Biochemist: A tyrosine sits among leucines and alanines on the helical face of our target, a wheat pectinesterase inhibitor domain-containing protein.

The target sequence is MQQGHINLSPSHKEETTAYAILVLSAAVESTRTTSHTLTYQLQKNASISVQERAFYGACLTDYVAALNSLYHTLVVMLPNCFFQGINDDYLSALASVNSCRDRFIGPAMYMSPVYPLVLADRNKALLAYSLGKLLL

The starting minibinder, 68 residues long, is MISLEELSKKIDAPAEEFAEKEAEEGEKEEKSPKEKAEEIVKLFEELRKEIQGDESPLEVLKKYRENS

How do they meet?

Structural biologist: Every structure and binding effect here is inferred by computation, not observed. That tyrosine, target Tyr19, lies against the binder's second and third helices, while the first helix runs along target Ala26 and Leu127. Binder Asp12 and Arg48 form salt bridges with target Lys124 and Glu15, respectively.

Biochemist: What comes of mutating binder leucine 47 to methionine and tyrosine 64 to glutamine?

Structural biologist: The pair is predicted to be neutral, so the starting design remains the incumbent, our best so far. Met47 only grazes target Val23 and Leu127, and neither residue at 64 keeps a contact.

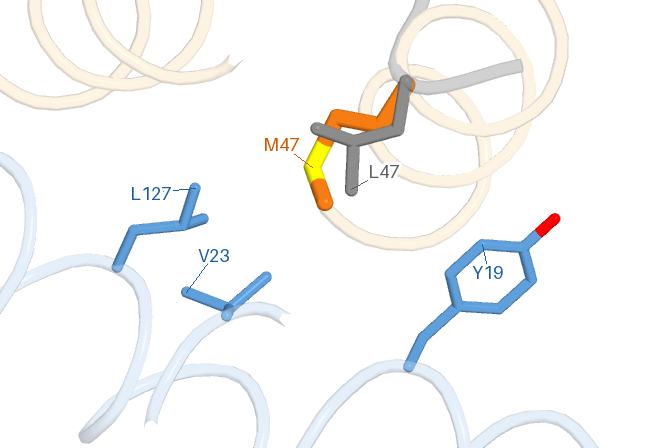
Leucine 47 to methionine, with the old side chain gray, the new orange, and target Tyr19, Val23 and Leu127 blue. These views use one predicted model apiece and draw its polar contacts as dashes; the discussion ignores those that don't recur across predictions.

Biochemist: And tyrosine 64 to isoleucine?

Structural biologist: This variant is predicted to bind better and becomes the incumbent. From the third helix, Ile64 brushes target Leu22, where tyrosine makes no lasting contact. A compact hydrophobic group may fit better, though so light a touch explains little.

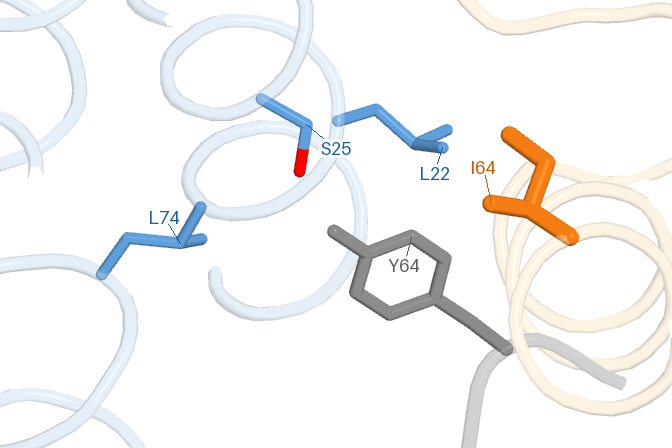
Tyrosine 64 to isoleucine, with target Leu22, Ser25 and Leu74.

Biochemist: Glutamate 5 to asparagine, with leucine 47 to valine?

Structural biologist: Predicted affinity holds steady, and neither is kept. Asn5, like glutamate, skims target Glu29. The shorter Val47 loses the incumbent's packing on target Tyr19, suggesting that contact is dispensable.

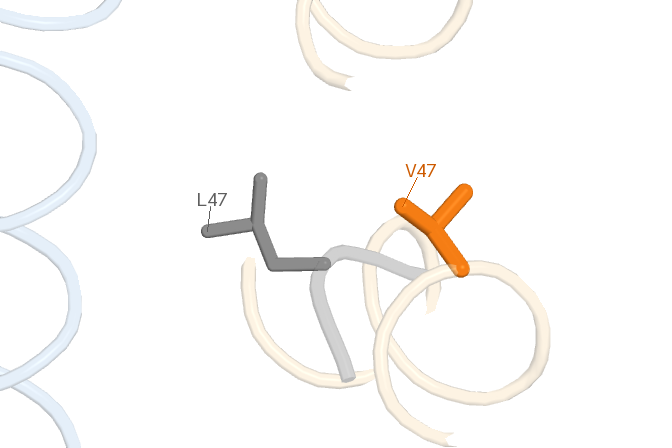
Leucine 47 to valine, with the old binder overlaid on the new pose and no target residue near enough to draw.

Biochemist: Glutamate 16 to threonine, plus glutamate 22 to tryptophan?

Structural biologist: Together they are predicted to diminish binding. On the first helix, Thr16 gains a hydrogen bond to target Asn123 and Trp22 rests on target Leu126. However, binder Leu43 and Leu47 lose packing, which may outweigh those gains.

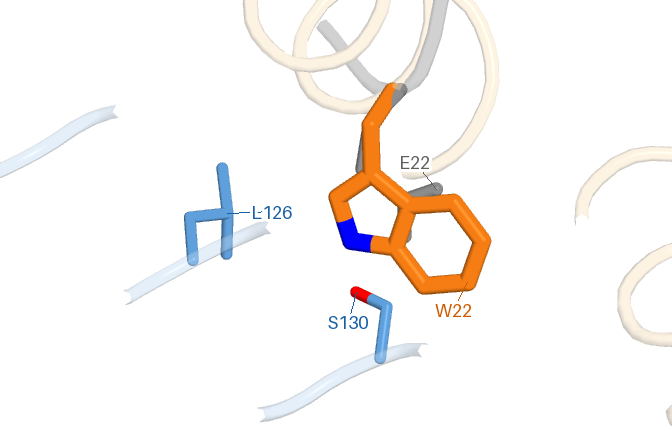
Glutamate 22 to tryptophan, with target Leu126 and Ser130.

Biochemist: What about phenylalanine 18 to methionine?

Structural biologist: Predicted affinity falls. The first helix's Phe18 spans target Leu126, Leu127 and Ser130, whereas methionine misses Leu127. A broad, rigid ring probably covers this patch better than a flexible chain.

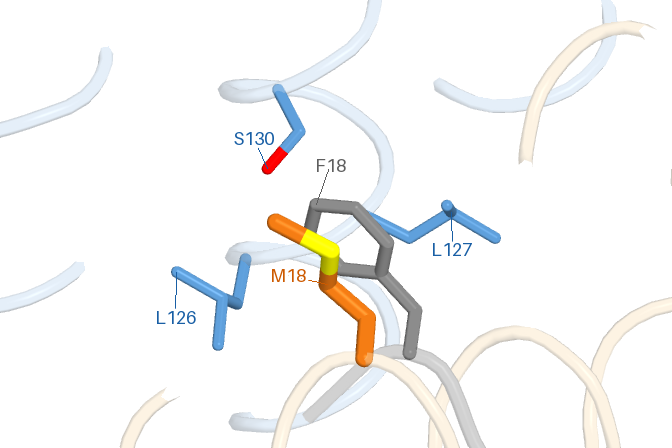
Phenylalanine 18 to methionine, with target Leu126, Leu127 and Ser130.

Biochemist: Glutamate 16 to asparagine and proline 57 to tyrosine?

Structural biologist: That variant is predicted to bind worse. Asn16 hydrogen-bonds to target Asn123, Tyr57 trades target Glu15 for Leu22, and the binder shifts. Proline may suit the start of the third helix better, but either mutation could be responsible.

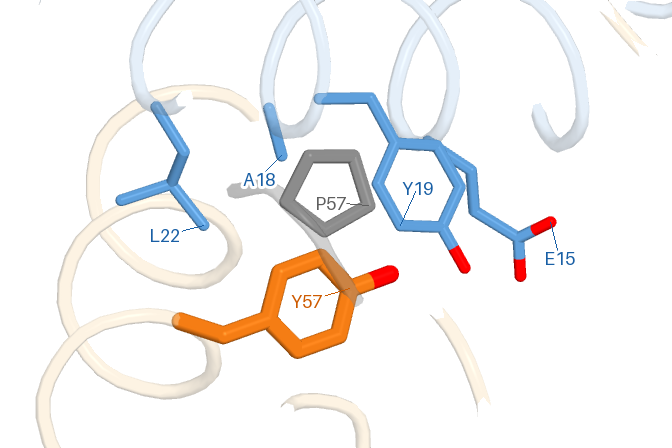
Proline 57 to tyrosine, with target Glu15, Ala18, Tyr19 and Leu22, and the old binder overlaid on the new pose.

Biochemist: Glutamate 5 to proline, together with glutamine 52 to phenylalanine?

Structural biologist: Predicted affinity rises sharply, and both enter the incumbent. Gln52 has no stable partner, but Phe52 reaches from the second helix to target Glu15, Ala18 and Tyr19 as the binder repositions. Pro5 still just grazes target Glu29. Burying the new ring plausibly helps, though this variant cannot divide the credit.

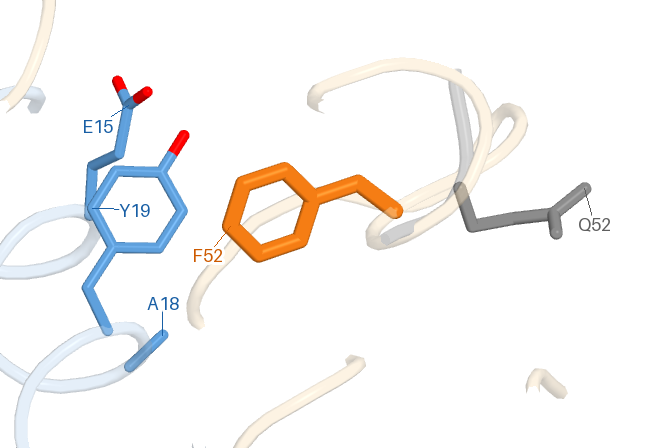
Glutamine 52 to phenylalanine, with target Glu15, Ala18 and Tyr19, and the old binder overlaid on the new pose.

Biochemist: Proline 5 to lysine and proline 57 to isoleucine?

Structural biologist: They are predicted to be strongly deleterious. Lys5 gains a salt bridge to target Glu29, and Ile57 reaches target Ala18, Tyr19 and Leu22, yet binder Ile11 and Phe18 lose some packing. Both prolines sit near helix starts, where their rigidity may matter more than added contacts.

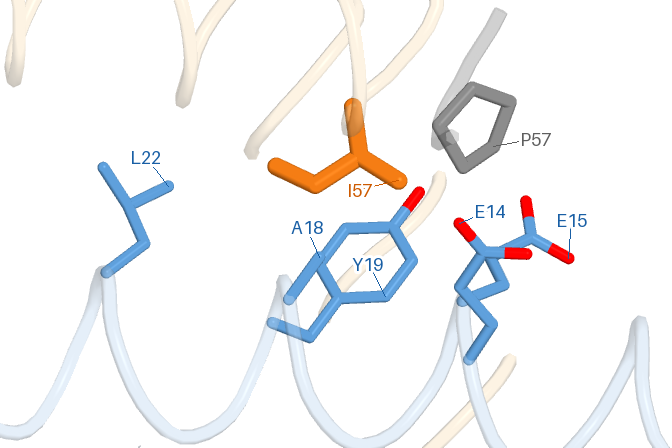
Proline 57 to isoleucine, with target Glu14, Glu15, Ala18, Tyr19 and Leu22.

Biochemist: Glutamate 16 to proline, with alanine 19 to arginine?

Structural biologist: This variant is far less likely to bind, by the model. It cannot be placed reliably, so its contacts are unknown. Proline could disrupt the middle of the first helix, and arginine could crowd target Asn123, where the small binder Ala19 fits.

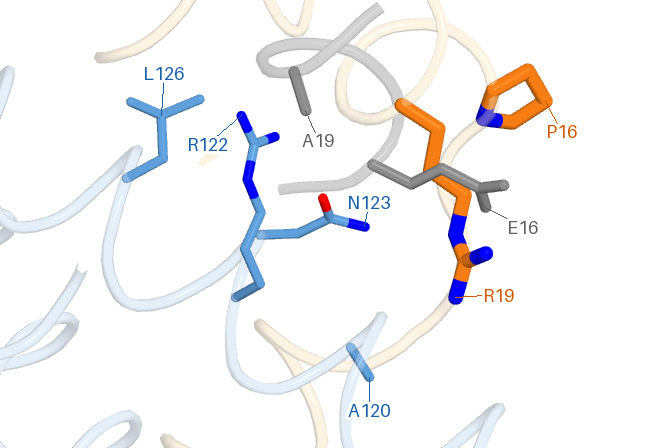
Alanine 19 to arginine and glutamate 16 to proline, overlaid on the earlier pose, with target Ala120, Arg122, Asn123 and Leu126.

Biochemist: How does proline 5 to leucine fare?

Structural biologist: It is predicted to bind much worse. Either residue hardly meets target Glu29, but the binder moves and its Phe18 leaves target Leu126. This isolates Pro5 as important, presumably through backbone shape.

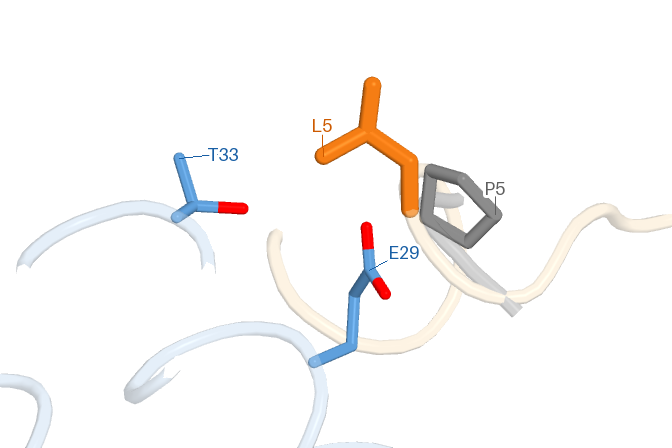
Proline 5 to leucine, with target Glu29 and Thr33.

Biochemist: And arginine 48 to isoleucine?

Structural biologist: Predicted affinity falls steeply. Isoleucine leans on target Tyr19 but gives up the salt bridge to target Glu15. Hydrophobic contact apparently cannot replace that charge pair.

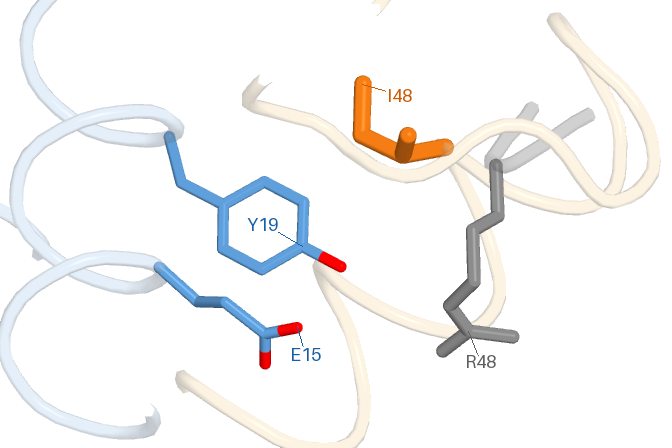
Arginine 48 to isoleucine, with target Glu15 and Tyr19.

Biochemist: Glutamate 22 to lysine?

Structural biologist: It is predicted to boost binding and is carried forward. Glutamate has no steady contact, and lysine merely brushes target Ser130. Meanwhile, binder Phe44 gains packing on target Ser130 and Leu131 and a backbone hydrogen bond with target Tyr19, so the charge reversal may act indirectly.

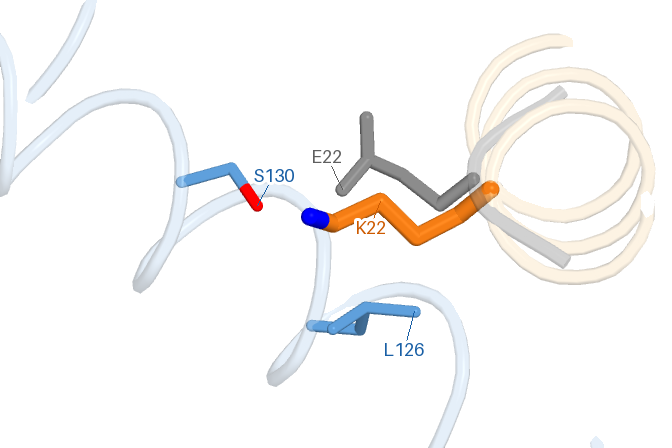
Glutamate 22 to lysine, with target Leu126 and Ser130.

Biochemist: Glutamate 25 to isoleucine, plus glutamate 50 to lysine?

Structural biologist: The pair is predicted to be beneficial, and both join the incumbent. Neither position engages the target before or after, so contacts don't explain the gain.

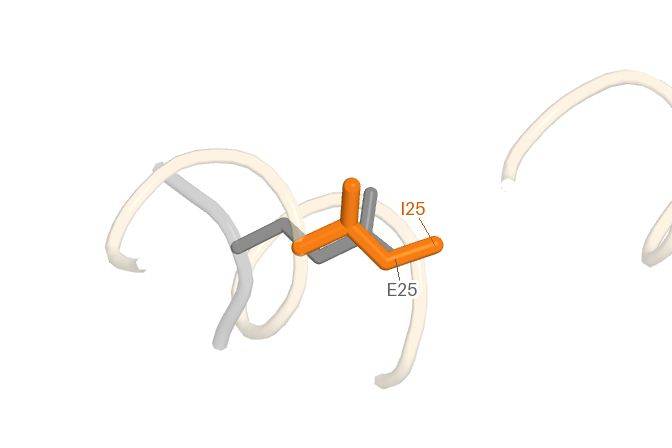
Glutamate 25 to isoleucine, with no target residue near enough to draw.

Biochemist: Serine 8 to isoleucine?

Structural biologist: That is predicted to be neutral, so serine stays. Isoleucine forfeits hydrogen bonds with target Ala26 and Lys124 but adds packing on target Glu29, perhaps an even exchange.

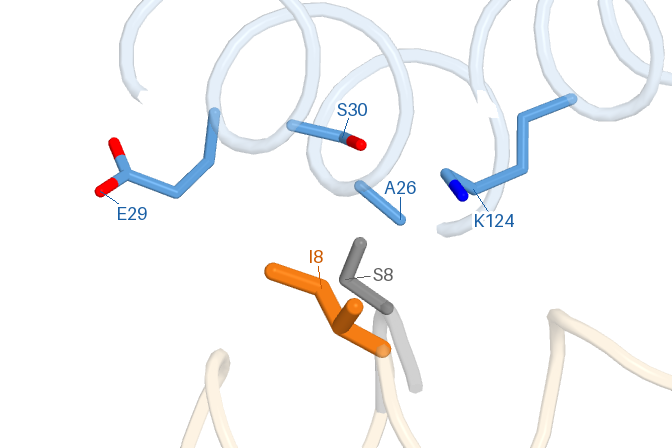
Serine 8 to isoleucine, with target Ala26, Glu29, Ser30 and Lys124.

Biochemist: Leucine 47 to lysine and valine 60 to isoleucine?

Structural biologist: The variant is less likely to bind, by the model. Lys47 loses a faint touch on target Tyr19, while Ile60 meets target Leu22 as valine does. Binder Ile11 and Phe18 shed some packing, so either the charge or the extra bulk may disturb the fit.

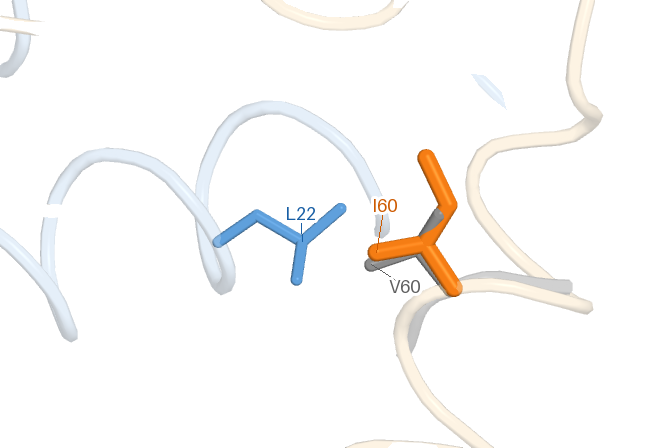
Valine 60 to isoleucine, with target Leu22.

Biochemist: Phenylalanine 18 to methionine, now with glutamate 45 to phenylalanine?

Structural biologist: This combination is predicted to be deleterious. Met18 keeps target Leu127 but loses Leu126 and Ser130, and Phe45 lacks even glutamate's glancing contact with target His12. That agrees with methionine alone, though Phe45 may contribute.

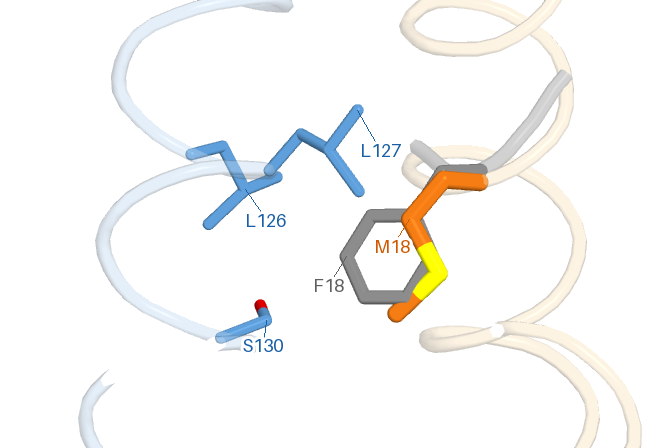
Phenylalanine 18 to methionine, beside target Leu126, Leu127 and Ser130.

Biochemist: Which design comes out best overall?

Structural biologist: The incumbent carrying Pro5, Lys22, Ile25, Lys50, Phe52 and Ile64. It is predicted to bind far better than the start, with a confidently modelled interface.

Its sequence is MISLPELSKKIDAPAEEFAEKKAEIGEKEEKSPKEKAEEIVKLFEELRKKIFGDESPLEVLKKIRENS

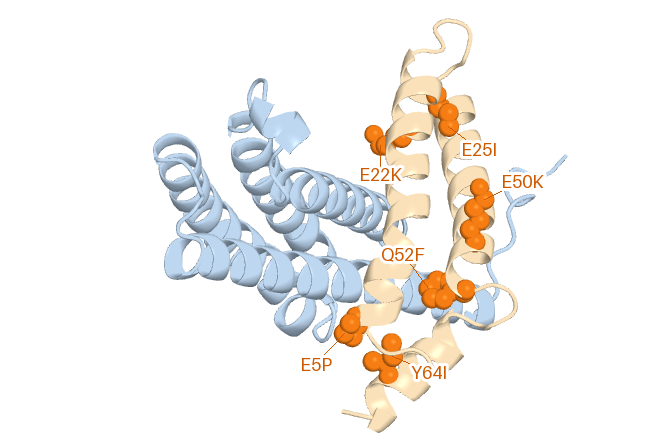
The final complex, with the target pale blue, the binder pale orange and the mutated side chains as orange spheres.

Biochemist: So what does this target want from a binder?

Structural biologist: The predictions favor hydrophobic cover over two patches. Around target Ala18, Tyr19 and Leu22, the binder supplies aromatic Phe52, compact Pro57 and aliphatic Leu58, Val60 and Leu61, with Ile64 nearby. Around target Leu127 and Ser130, it supplies the rings of Phe18 and Phe44. Binder Arg48 pairs with target Glu15, and binder Asp12, never varied, with target Lys124.

They also favor proline at binder position 5 and lysine over glutamate at 22, while Ile25 and Lys50 are supported only as a pair. They argue against methionine at 18, trading the Arg48 salt bridge for packing, and combining a mid-helix proline at 16 with a bulky arginine at 19.